The target was a probable nicotinate-nucleotide adenylyltransferase from the Bacteroidota/Chlorobiota group.

Target sequence: MKTNIGLFGGAFDPIHLGHVAVVDSLLHHPELDEVWVVPTFHPSHRDKATIPFDDRVRLCETVFRDAPKVKVQALEKYLPPPSYTLKTLEFLQNEHPDYDFILCMGEDSARSLHQWFGYEQIIEKHRIFVAQRSESHKSDYDSDVRFHIEVIDHPMIDISSTESRERIVMHKALDEFLPEPVLTYLKEHPTLFH

Starting nanobody, numbered sequentially along the chain: QVQLQESGGGLVQAGGSLRLSCAASGTSFRILSMGWYRQAPGKEREFVATINSKGGTNYADSVKGRFTISRDNAKNTVYLQMNSLKPEDTAVYYCAVYDIRKGRYSYWGQGTQVTVSS

The two are predicted to dock like this:
Amino acid sequence: MKTNIGLFGGAFDPIHLGHVAVVDSLLHHPELDEVWVVPTFHPSHRDKATIPFDDRVRLCETVFRDAPKVKVQALEKYLPPPSYTLKTLEFLQNEHPDYDFILCMGEDSARSLHQWFGYEQIIEKHRIFVAQRSESHKSDYDSDVRFHIEVIDHPMIDISSTESRERIVMHKALDEFLPEPVLTYLKEHPTLFH
Amino acid sequence: QVQLQESGGGLVQAGGSLRLSCAASGTSFRILSMGWYRQAPGKEREFVATINSKGGTNYADSVKGRFTISRDNAKNTVYLQMNSLKPEDTAVYYCAVYDIRKGRYSYWGQGTQVTVSS
């Protein structure tokens, strides 16, 4: 009846192999028809993103250009700041009344989900999938969150955008953590992380 | 480096069936997702079906209900059962292995021809 869209938001500053693994797991989930990757315009964890928004979108598009049923959505730059997930969901649902948007996230986001703006509205109106490493357990989440999420096992690449940025600054082995388009981008922008 | 060996293509009458197989070898890295793409003459290569290491599947709309993808993880082998074949299914079928470092399917076989006659 309705098309089920997995909505995977994040700063993607930069996109890393953990994100790529989550998207691949979502693409093989029996209840999802498509996966929409939504870079955040104003990431909430710091004053501003290191990589410009349009570049983060383009990197995501390059990484997923051959992936079946993945769409990258630059929509948050057209929404009023701050970039709240509830507002993104409300906009998408109004634009696509015949779709169901399922909110998809990693473990770190799930641990803070109960603190998100509009948390109660989100859990009332949207199913929530959490991509979780097989060694992790639901007991790692807030007790209320545990009742409102559905866990998806995914490959064990456990990297954050913060760790990726730290490794870039420290010149550590990046090919274990970053997709090839991001490595190419960093070579073209060697002073970005000063 | 991943080596991919495809088999099972051929000529078949419309309404018939074929089973493709593809074995992956030559690498120690864990293969997460495998699948099939196809290319008809004069057209771009298109997605057919993929399967992850946990058995989750993804199908192109044009083949859903007629094709079944399956996998033997111990042998790193993927199969495509193609039923109710149509002339429109005529193409070179390529086995593909997902490369997480690139975020896409980047290891490809040589291809096997499937021809569906009316």

The structures and the effects of each sequence change were inferred by computational prediction, not measured.

## Round 1: Ile51

The first substitution was Ile51 to Phe, in the binder's CDR2, where the isoleucine only grazed target His28. Predicted affinity fell, and the starting design remained the parent. The variant could not be placed reliably on the target, and so marginal a contact did not explain the loss.

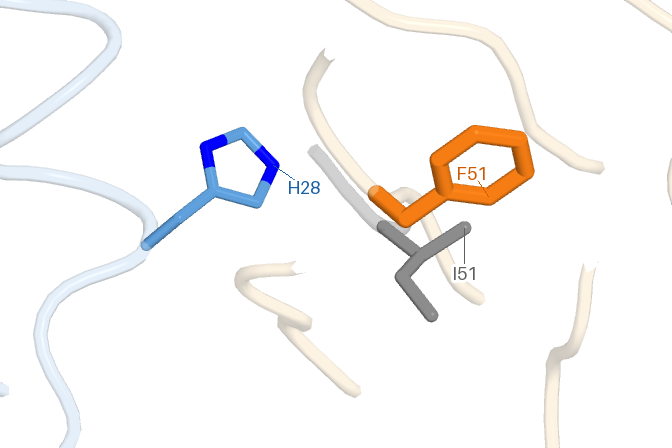
Ile51 to Phe beside target His28, with the old side chain in gray, the new in orange and the target in blue. The close-ups each come from a single predicted structure, whose polar contacts are dashed; the description keeps to bonds found in a majority of the models.

## Round 2: Leu32 and Ile100

Leu32 to Ser in CDR1 was paired with Ile100 to Phe in CDR3. Leu32 had brushed target Pro155, while Ile100 lay against the target's Val20, Ala21 and Ile157. If tested, the pair would be expected to come out behind the parent. No dependable binding geometry emerged. The aromatic ring may have been too bulky for that nonpolar patch, although losing the leucine could also have been responsible.

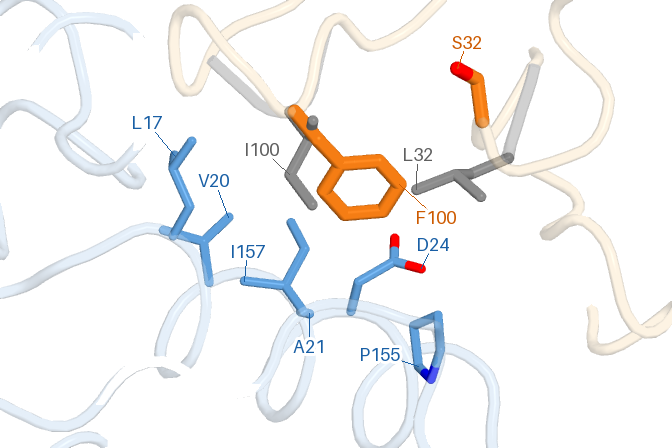
Ile100 to Phe and Leu32 to Ser, with target Val20, Ala21, Pro155 and Ile157.

## Round 3: Lys54

Lys54 to Ser shortened a CDR2 residue in glancing contact with Asp153, on a target strand. What this did to modelled binding was improve it, and the variant became the parent. Serine made equally little contact with Asp153, and the binder's framework residue Phe47 left target Pro68, so the contacts offered no clear reason for the gain.

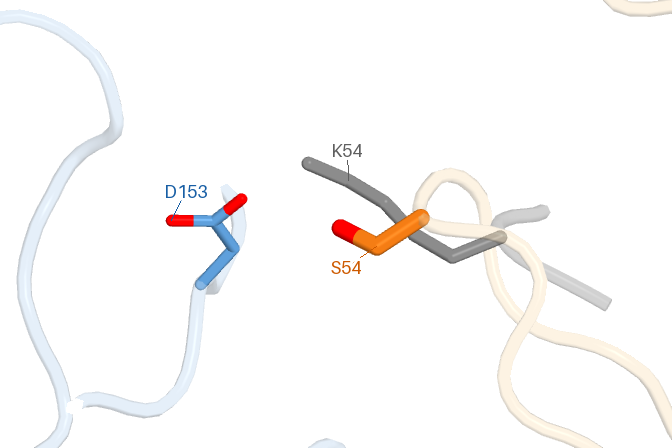
Lys54 to Ser beside target Asp153.

## Round 4: Arg101

Arg101 to Gly altered a CDR3 residue that hydrogen-bonded to the backbone of target Asp175 and shared a main-chain hydrogen bond with target Glu180. The predicted effect, judged against the parent, was a large reduction in binding. The complex was no longer well defined. Glycine can form main-chain bonds, so the likelier causes were the missing side chain and a more flexible loop.

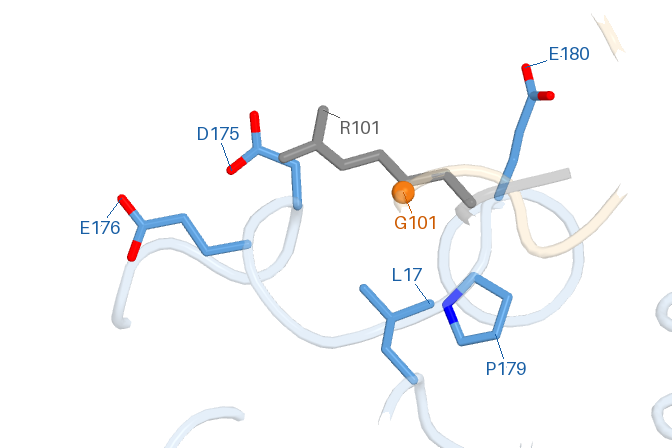
Arg101 to Gly, with target Asp175, Pro179 and Glu180.

## Round 5: Asn52, Ile100 and Gly103

Asn52 to Thr in CDR2 accompanied Ile100 to Leu and Gly103 to Val in CDR3. On the target, Asn52 had rested against His28 and Ile100 against Leu17, Val20 and Ala21, while Gly103 scarcely reached Val20 and Val63. Computed binding improved greatly over the parent, and all three substitutions were carried forward.

Thr52 and Leu100 kept their predecessors' partners, whereas Val103 settled against the target's helical residues Val20, Val63 and Phe64. Binder Arg30 gained contact with target Pro155, and binder Arg101 leaned on target Asp175 and formed a salt bridge with target Glu180. Binder Asn58 lost its hydrogen bond to target Lys69. Burial of nonpolar surface by the valine was a plausible source of the gain, but it was not tested alone.

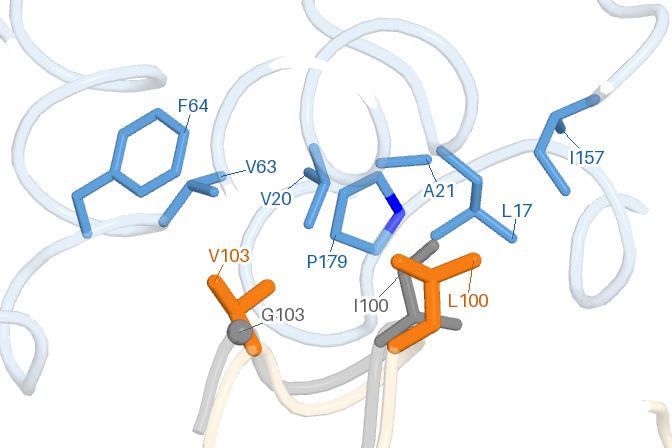
Ile100 to Leu and Gly103 to Val, with target Leu17, Val20, Ala21, Val63 and Phe64.

## Round 6: Asn58 and Leu100

Asn58 to Gln in CDR2 was combined with the reversion Leu100 to Ile. Asn58 had lain against target His28, and Leu100 against target Leu17, Val20 and Ala21. Predicted affinity rose, making this variant the parent. Both new residues kept the same partners, while binder Arg101 gave up its packing and salt bridge with target Glu180. A subtly better fit was possible, but the contacts did not account for the improvement.

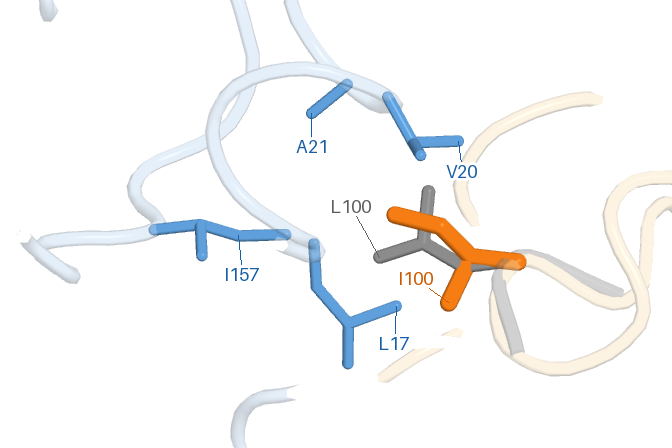
Leu100 to Ile among target Leu17, Val20, Ala21 and Ile157.

## Round 7: Ser33 and Ile51

Ser33 to Gly in CDR1 was made together with Ile51 to Arg. Ser33 had hydrogen-bonded to Asp24 on a target helix, and Ile51 lay at the fringe of target His28. In a test, this variant would be expected to finish far behind the parent. Gly33 made no consistent contact, Arg51 stayed peripheral, and binder Thr50 lost its packing against His28. Removing the serine hydroxyl probably mattered, though the arginine may also have disturbed CDR2.

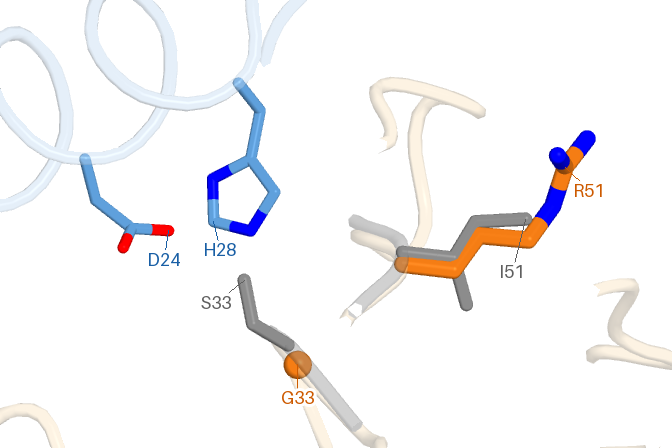
Ser33 to Gly and Ile51 to Arg, with target Asp24 and His28.

## Round 8: Ser33

Ser33 to Tyr changed the same hydrogen-bonding partner of target Asp24, this time alone. What it did to predicted binding, relative to the parent, was weaken it severely. The nanobody found no reliable orientation. Tyrosine also has a hydroxyl, but carries it beyond a large ring, which suggested that the site needed a donor close to the backbone.

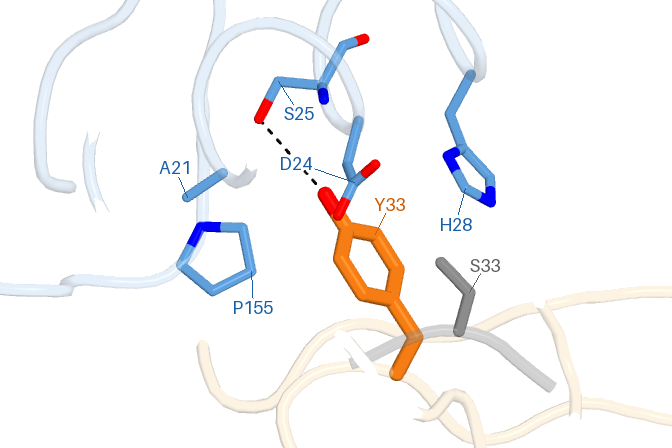
Ser33 to Tyr, with target Ala21, Asp24, Ser25 and His28.

## Round 9: Ile51, Thr57 and Tyr98

Ile51 to Asn and Thr57 to Tyr in CDR2 were joined by Tyr98 to Arg in CDR3. Ile51 had skimmed target His28, Thr57 shared a main-chain hydrogen bond with that histidine, and Tyr98 lay against target Asp24. The computed effect was a steep drop in binding from the parent. With no trustworthy model of the complex, the loss could not be apportioned, but offering Asp24 an opposite charge was evidently not enough in this combination.

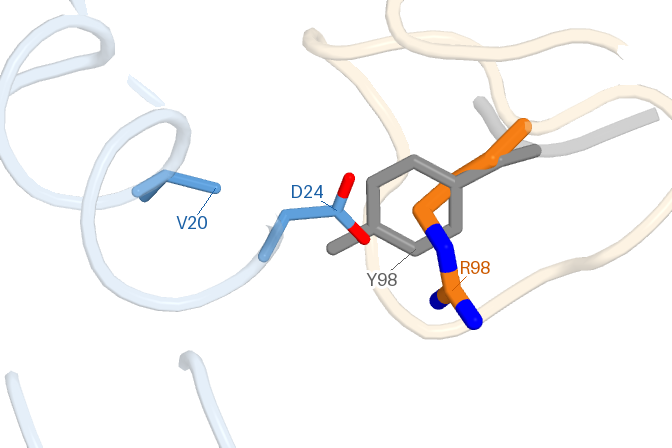
Tyr98 to Arg beside target Val20 and Asp24.

## Round 10: Gln58

Gln58 to Arg introduced a charge where the glutamine rested on target His28. Modelled binding held steady, and the parent was retained. Arginine rested on the same histidine, so the methylene chain common to both residues probably mattered more than the group at its tip.

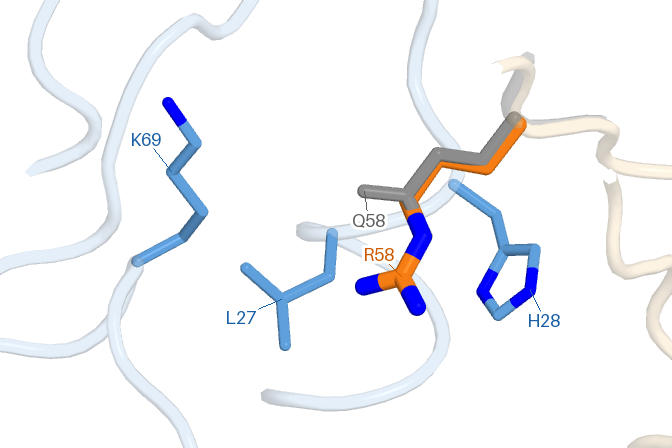
Gln58 to Arg, with target Leu27, His28 and Lys69.

## Round 11: Leu32, Gly56 and Arg104

Leu32 to Gly, Gly56 to Ala and Arg104 to Gly altered CDR1, CDR2 and CDR3, respectively. Leu32 had pressed on target Pro155, Gly56 grazed target His28, and Arg104 lay against Asp66 in a target loop, forming a salt bridge. Predicted affinity fell sharply from the parent's, and the binding geometry became uncertain. The new glycines removed contacting side chains and may have loosened their loops, though a cost from the alanine could not be excluded.

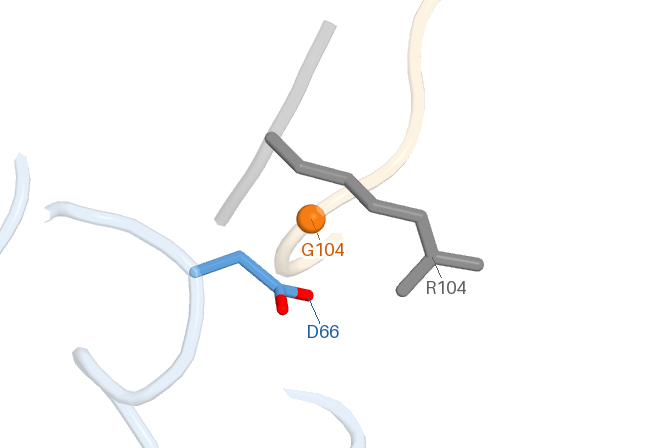
Arg104 to Gly near target Asp66, with the variant laid onto the parent's pose.

## Round 12: Gln58 and Lys102

Gln58 to Asn was paired with Lys102 to Ser in CDR3. Gln58 had contacted target His28, and Lys102 lay along target Glu180 in a salt bridge. If tested, the variant would be expected to trail the parent.

Asn58 kept the histidine contact and added a hydrogen bond to the backbone of target Leu27, but Ser102 hardly reached Glu180. Binder Arg101 now leaned on that glutamate, and binder Asp99 brought a like charge close to it. Poorer charge pairing was a likely cause, perhaps compounded by the shorter residue at position 58.

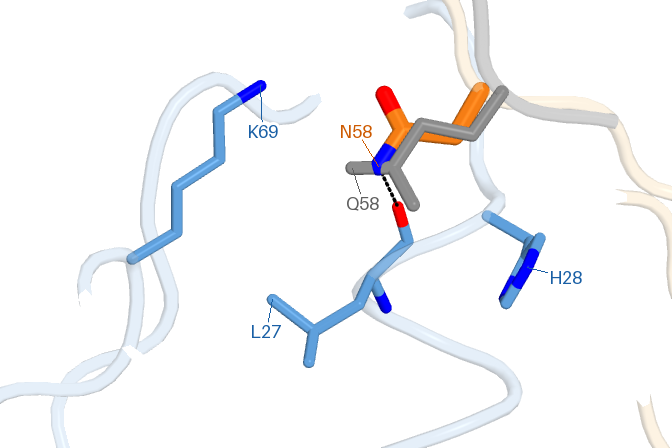
Gln58 to Asn, with target Leu27, His28 and Lys69.

## Round 13: Gly56, Gln58 and Ile100

This round combined Gly56 to Arg, Gln58 to Asn and Ile100 to Leu. Gly56 had brushed target His28, Gln58 rested on it, and Ile100 covered target Leu17, Val20 and Ala21. What the combination did to computed binding was reduce it greatly.

Arg56 and Asn58 both lay against His28, Asn58 bonded to the backbone of target Leu27, and Leu100 kept the nonpolar contacts. However, His28 lost its packing with binder Thr50 and its main-chain bond with binder Thr57. Since Asn58 and Leu100 had been tolerated in an earlier parent, distortion of CDR2 by the arginine probably added to the cost of undoing round 6.

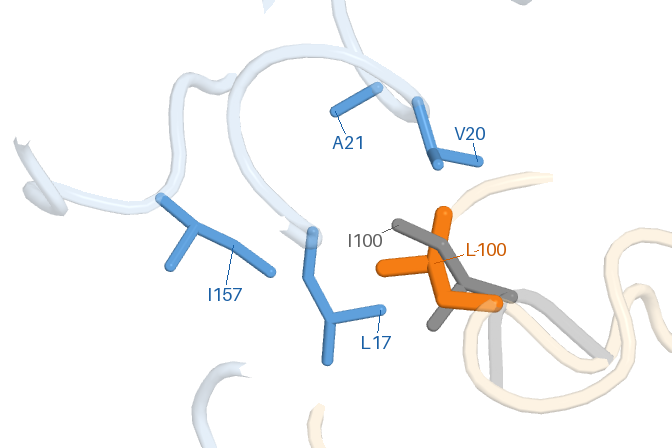
Ile100 to Leu among target Leu17, Val20, Ala21 and Ile157.

## Round 14: Ser33, Ser54 and Tyr98

Ser33 to His, Ser54 to Lys and Tyr98 to Asn were introduced together. Ser33 had hydrogen-bonded to target Asp24, Tyr98 flanked the same aspartate, and Ser54 now sat against target Asp153. The predicted effect, judged against the parent, was a large loss of binding. No well-defined complex resulted. Disruption around Asp24 would fit the other results at position 33, but the variant also reversed the favorable substitution of round 3.

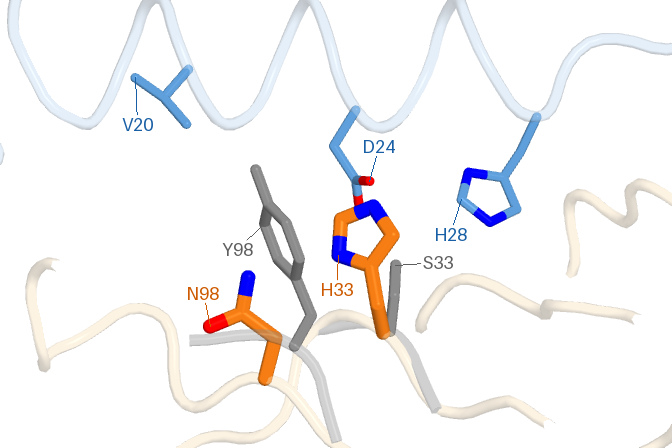
Ser33 to His and Tyr98 to Asn near target Val20, Asp24 and His28, with the variant laid onto the parent's pose.

## Round 15: Thr50 and Arg101

Thr50 to Ile in CDR2 accompanied Arg101 to His. Thr50 had both touched and hydrogen-bonded to target His28. Arg101 held target Asp175 through packing, a salt bridge and a bond to its backbone, and kept its main-chain bond with target Glu180. Modelled binding deteriorated greatly, and the variant could not be positioned with confidence. Either substitution might have sufficed, since isoleucine lacks the hydroxyl and histidine is shorter than arginine and mostly uncharged.

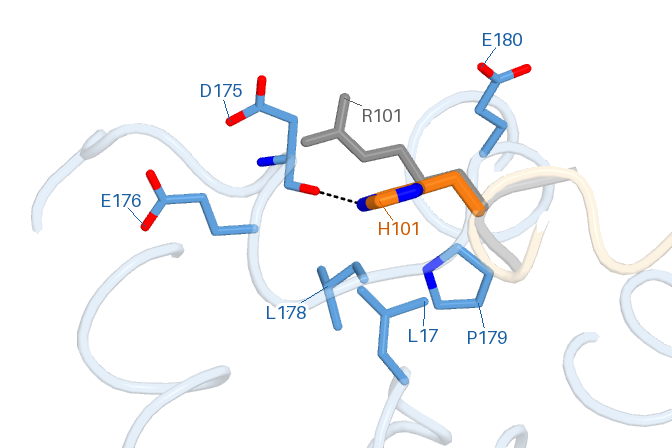
Arg101 to His, with target Asp175, Pro179 and Glu180.

## Round 16: Ile100 and Lys102

Ile100 to Leu and Lys102 to Arg changed the residue covering target Leu17, Val20 and Ala21 and the one salt-bridged to target Glu180. Predicted affinity was essentially unchanged, and the parent was kept. Leu100 held its contacts and also reached target Ile157, Arg102 preserved the salt bridge, and binder Gln58 gained packing and a hydrogen bond with target Leu27. Conserving each side chain's character was apparently enough, and the added contacts brought no net benefit.

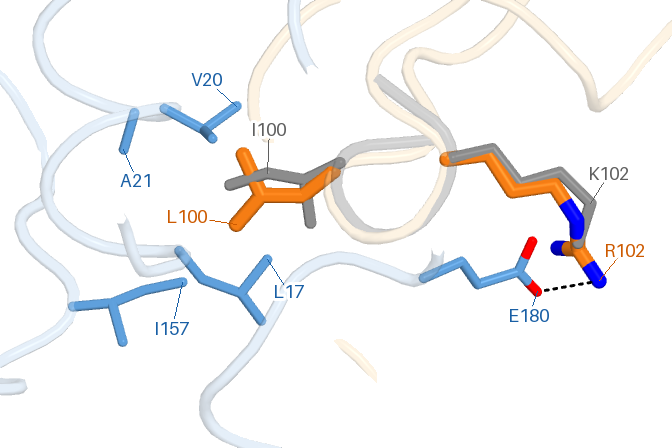
Ile100 to Leu and Lys102 to Arg, with target Leu17, Val20, Ala21, Ile157 and Glu180.

## Round 17: Tyr98 and Val103

Tyr98 to Lys was paired with Val103 to Phe. Tyr98 had flanked target Asp24, and Val103 sat against target Val20, Val63 and Phe64. In a test, the pair would be expected to fall far short of the parent.

Lys98 formed a salt bridge with Asp24, and Phe103 extended the valine's contacts to target Asp24, Leu27 and Ala67. Elsewhere, binder Leu32 shifted from target Pro155 to Ala21, and target His28 lost its packing with binder Thr50 and its main-chain bond with binder Thr57. The substitutions may have tilted the nanobody, gaining local contacts at the expense of the CDR2 fit.

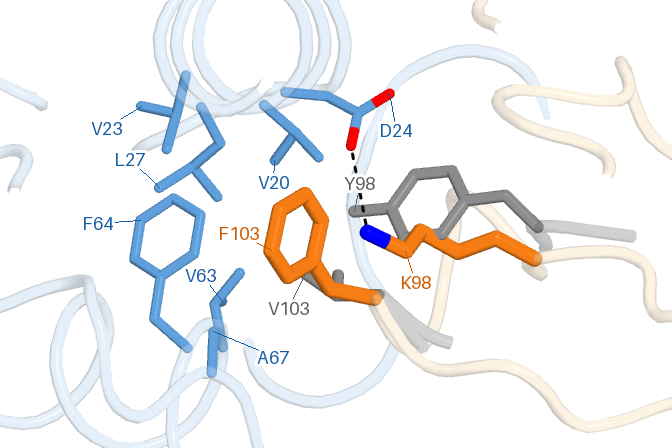
Val103 to Phe and Tyr98 to Lys, with target Val20, Asp24, Leu27, Val63, Phe64 and Ala67.

## Round 18: Ser54 and Arg104

Ser54 to Leu was combined with Arg104 to His. Ser54 had rested on target Asp153, and Arg104 formed a salt bridge with target Asp66. What the pair did to predicted binding was reduce it, so the parent stood. Leu54 touched target Asp153 and His154, while His104 stayed against Asp66 with a hydrogen bond in place of the salt bridge. The lost charge pairing, or a nonpolar group beside an aspartate, could have explained the decline.

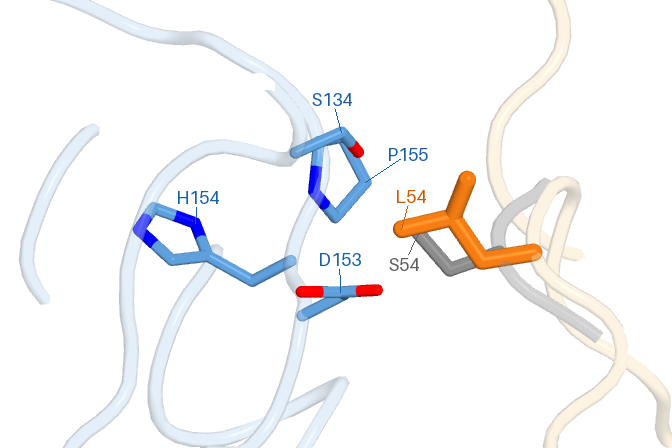
Ser54 to Leu, with target Asp153, His154 and Pro155.

## What the predictions favored

The best design arose in round 6 and was predicted to bind far better than the starting nanobody, through a confidently modelled interface. It carried Asn52 to Thr, Lys54 to Ser, Asn58 to Gln and Gly103 to Val.

Final sequence: QVQLQESGGGLVQAGGSLRLSCAASGTSFRILSMGWYRQAPGKEREFVATITSSGGTQYADSVKGRFTISRDNAKNTVYLQMNSLKPEDTAVYYCAVYDIRKVRYSYWGQGTQVTVSS

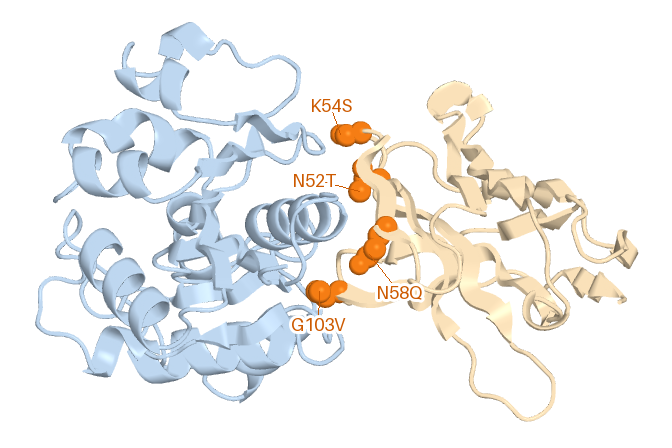
The final complex, with the target in pale blue, the binder in pale orange and side chains that differ from the start as orange spheres.

The predictions favored branched aliphatic residues against the target's nonpolar helical surface: isoleucine or leucine at binder position 100 for Leu17, Val20 and Ala21, and valine at 103 for Val20, Val63 and Phe64. Around these, they favored long, positive side chains, with binder Arg101 facing target Asp175, lysine or arginine at 102 facing Glu180, and Arg104 facing Asp66. Target Asp24 was best served by the binder's small donor Ser33 together with Tyr98. Target His28 suited binder threonines at 50, 52 and 57, with glutamine or arginine at 58, and serine was preferred at 54 beside target Asp153.

The predictions argued against removing or enlarging the side chain at binder position 33, replacing Ile51, and stripping the positive residues from CDR3. Phenylalanine at 100 or 103 and arginine at 56 also fared poorly, though each was seen only alongside other substitutions. Extra contacts were not favored when they came at the cost of the CDR2 hold on target His28.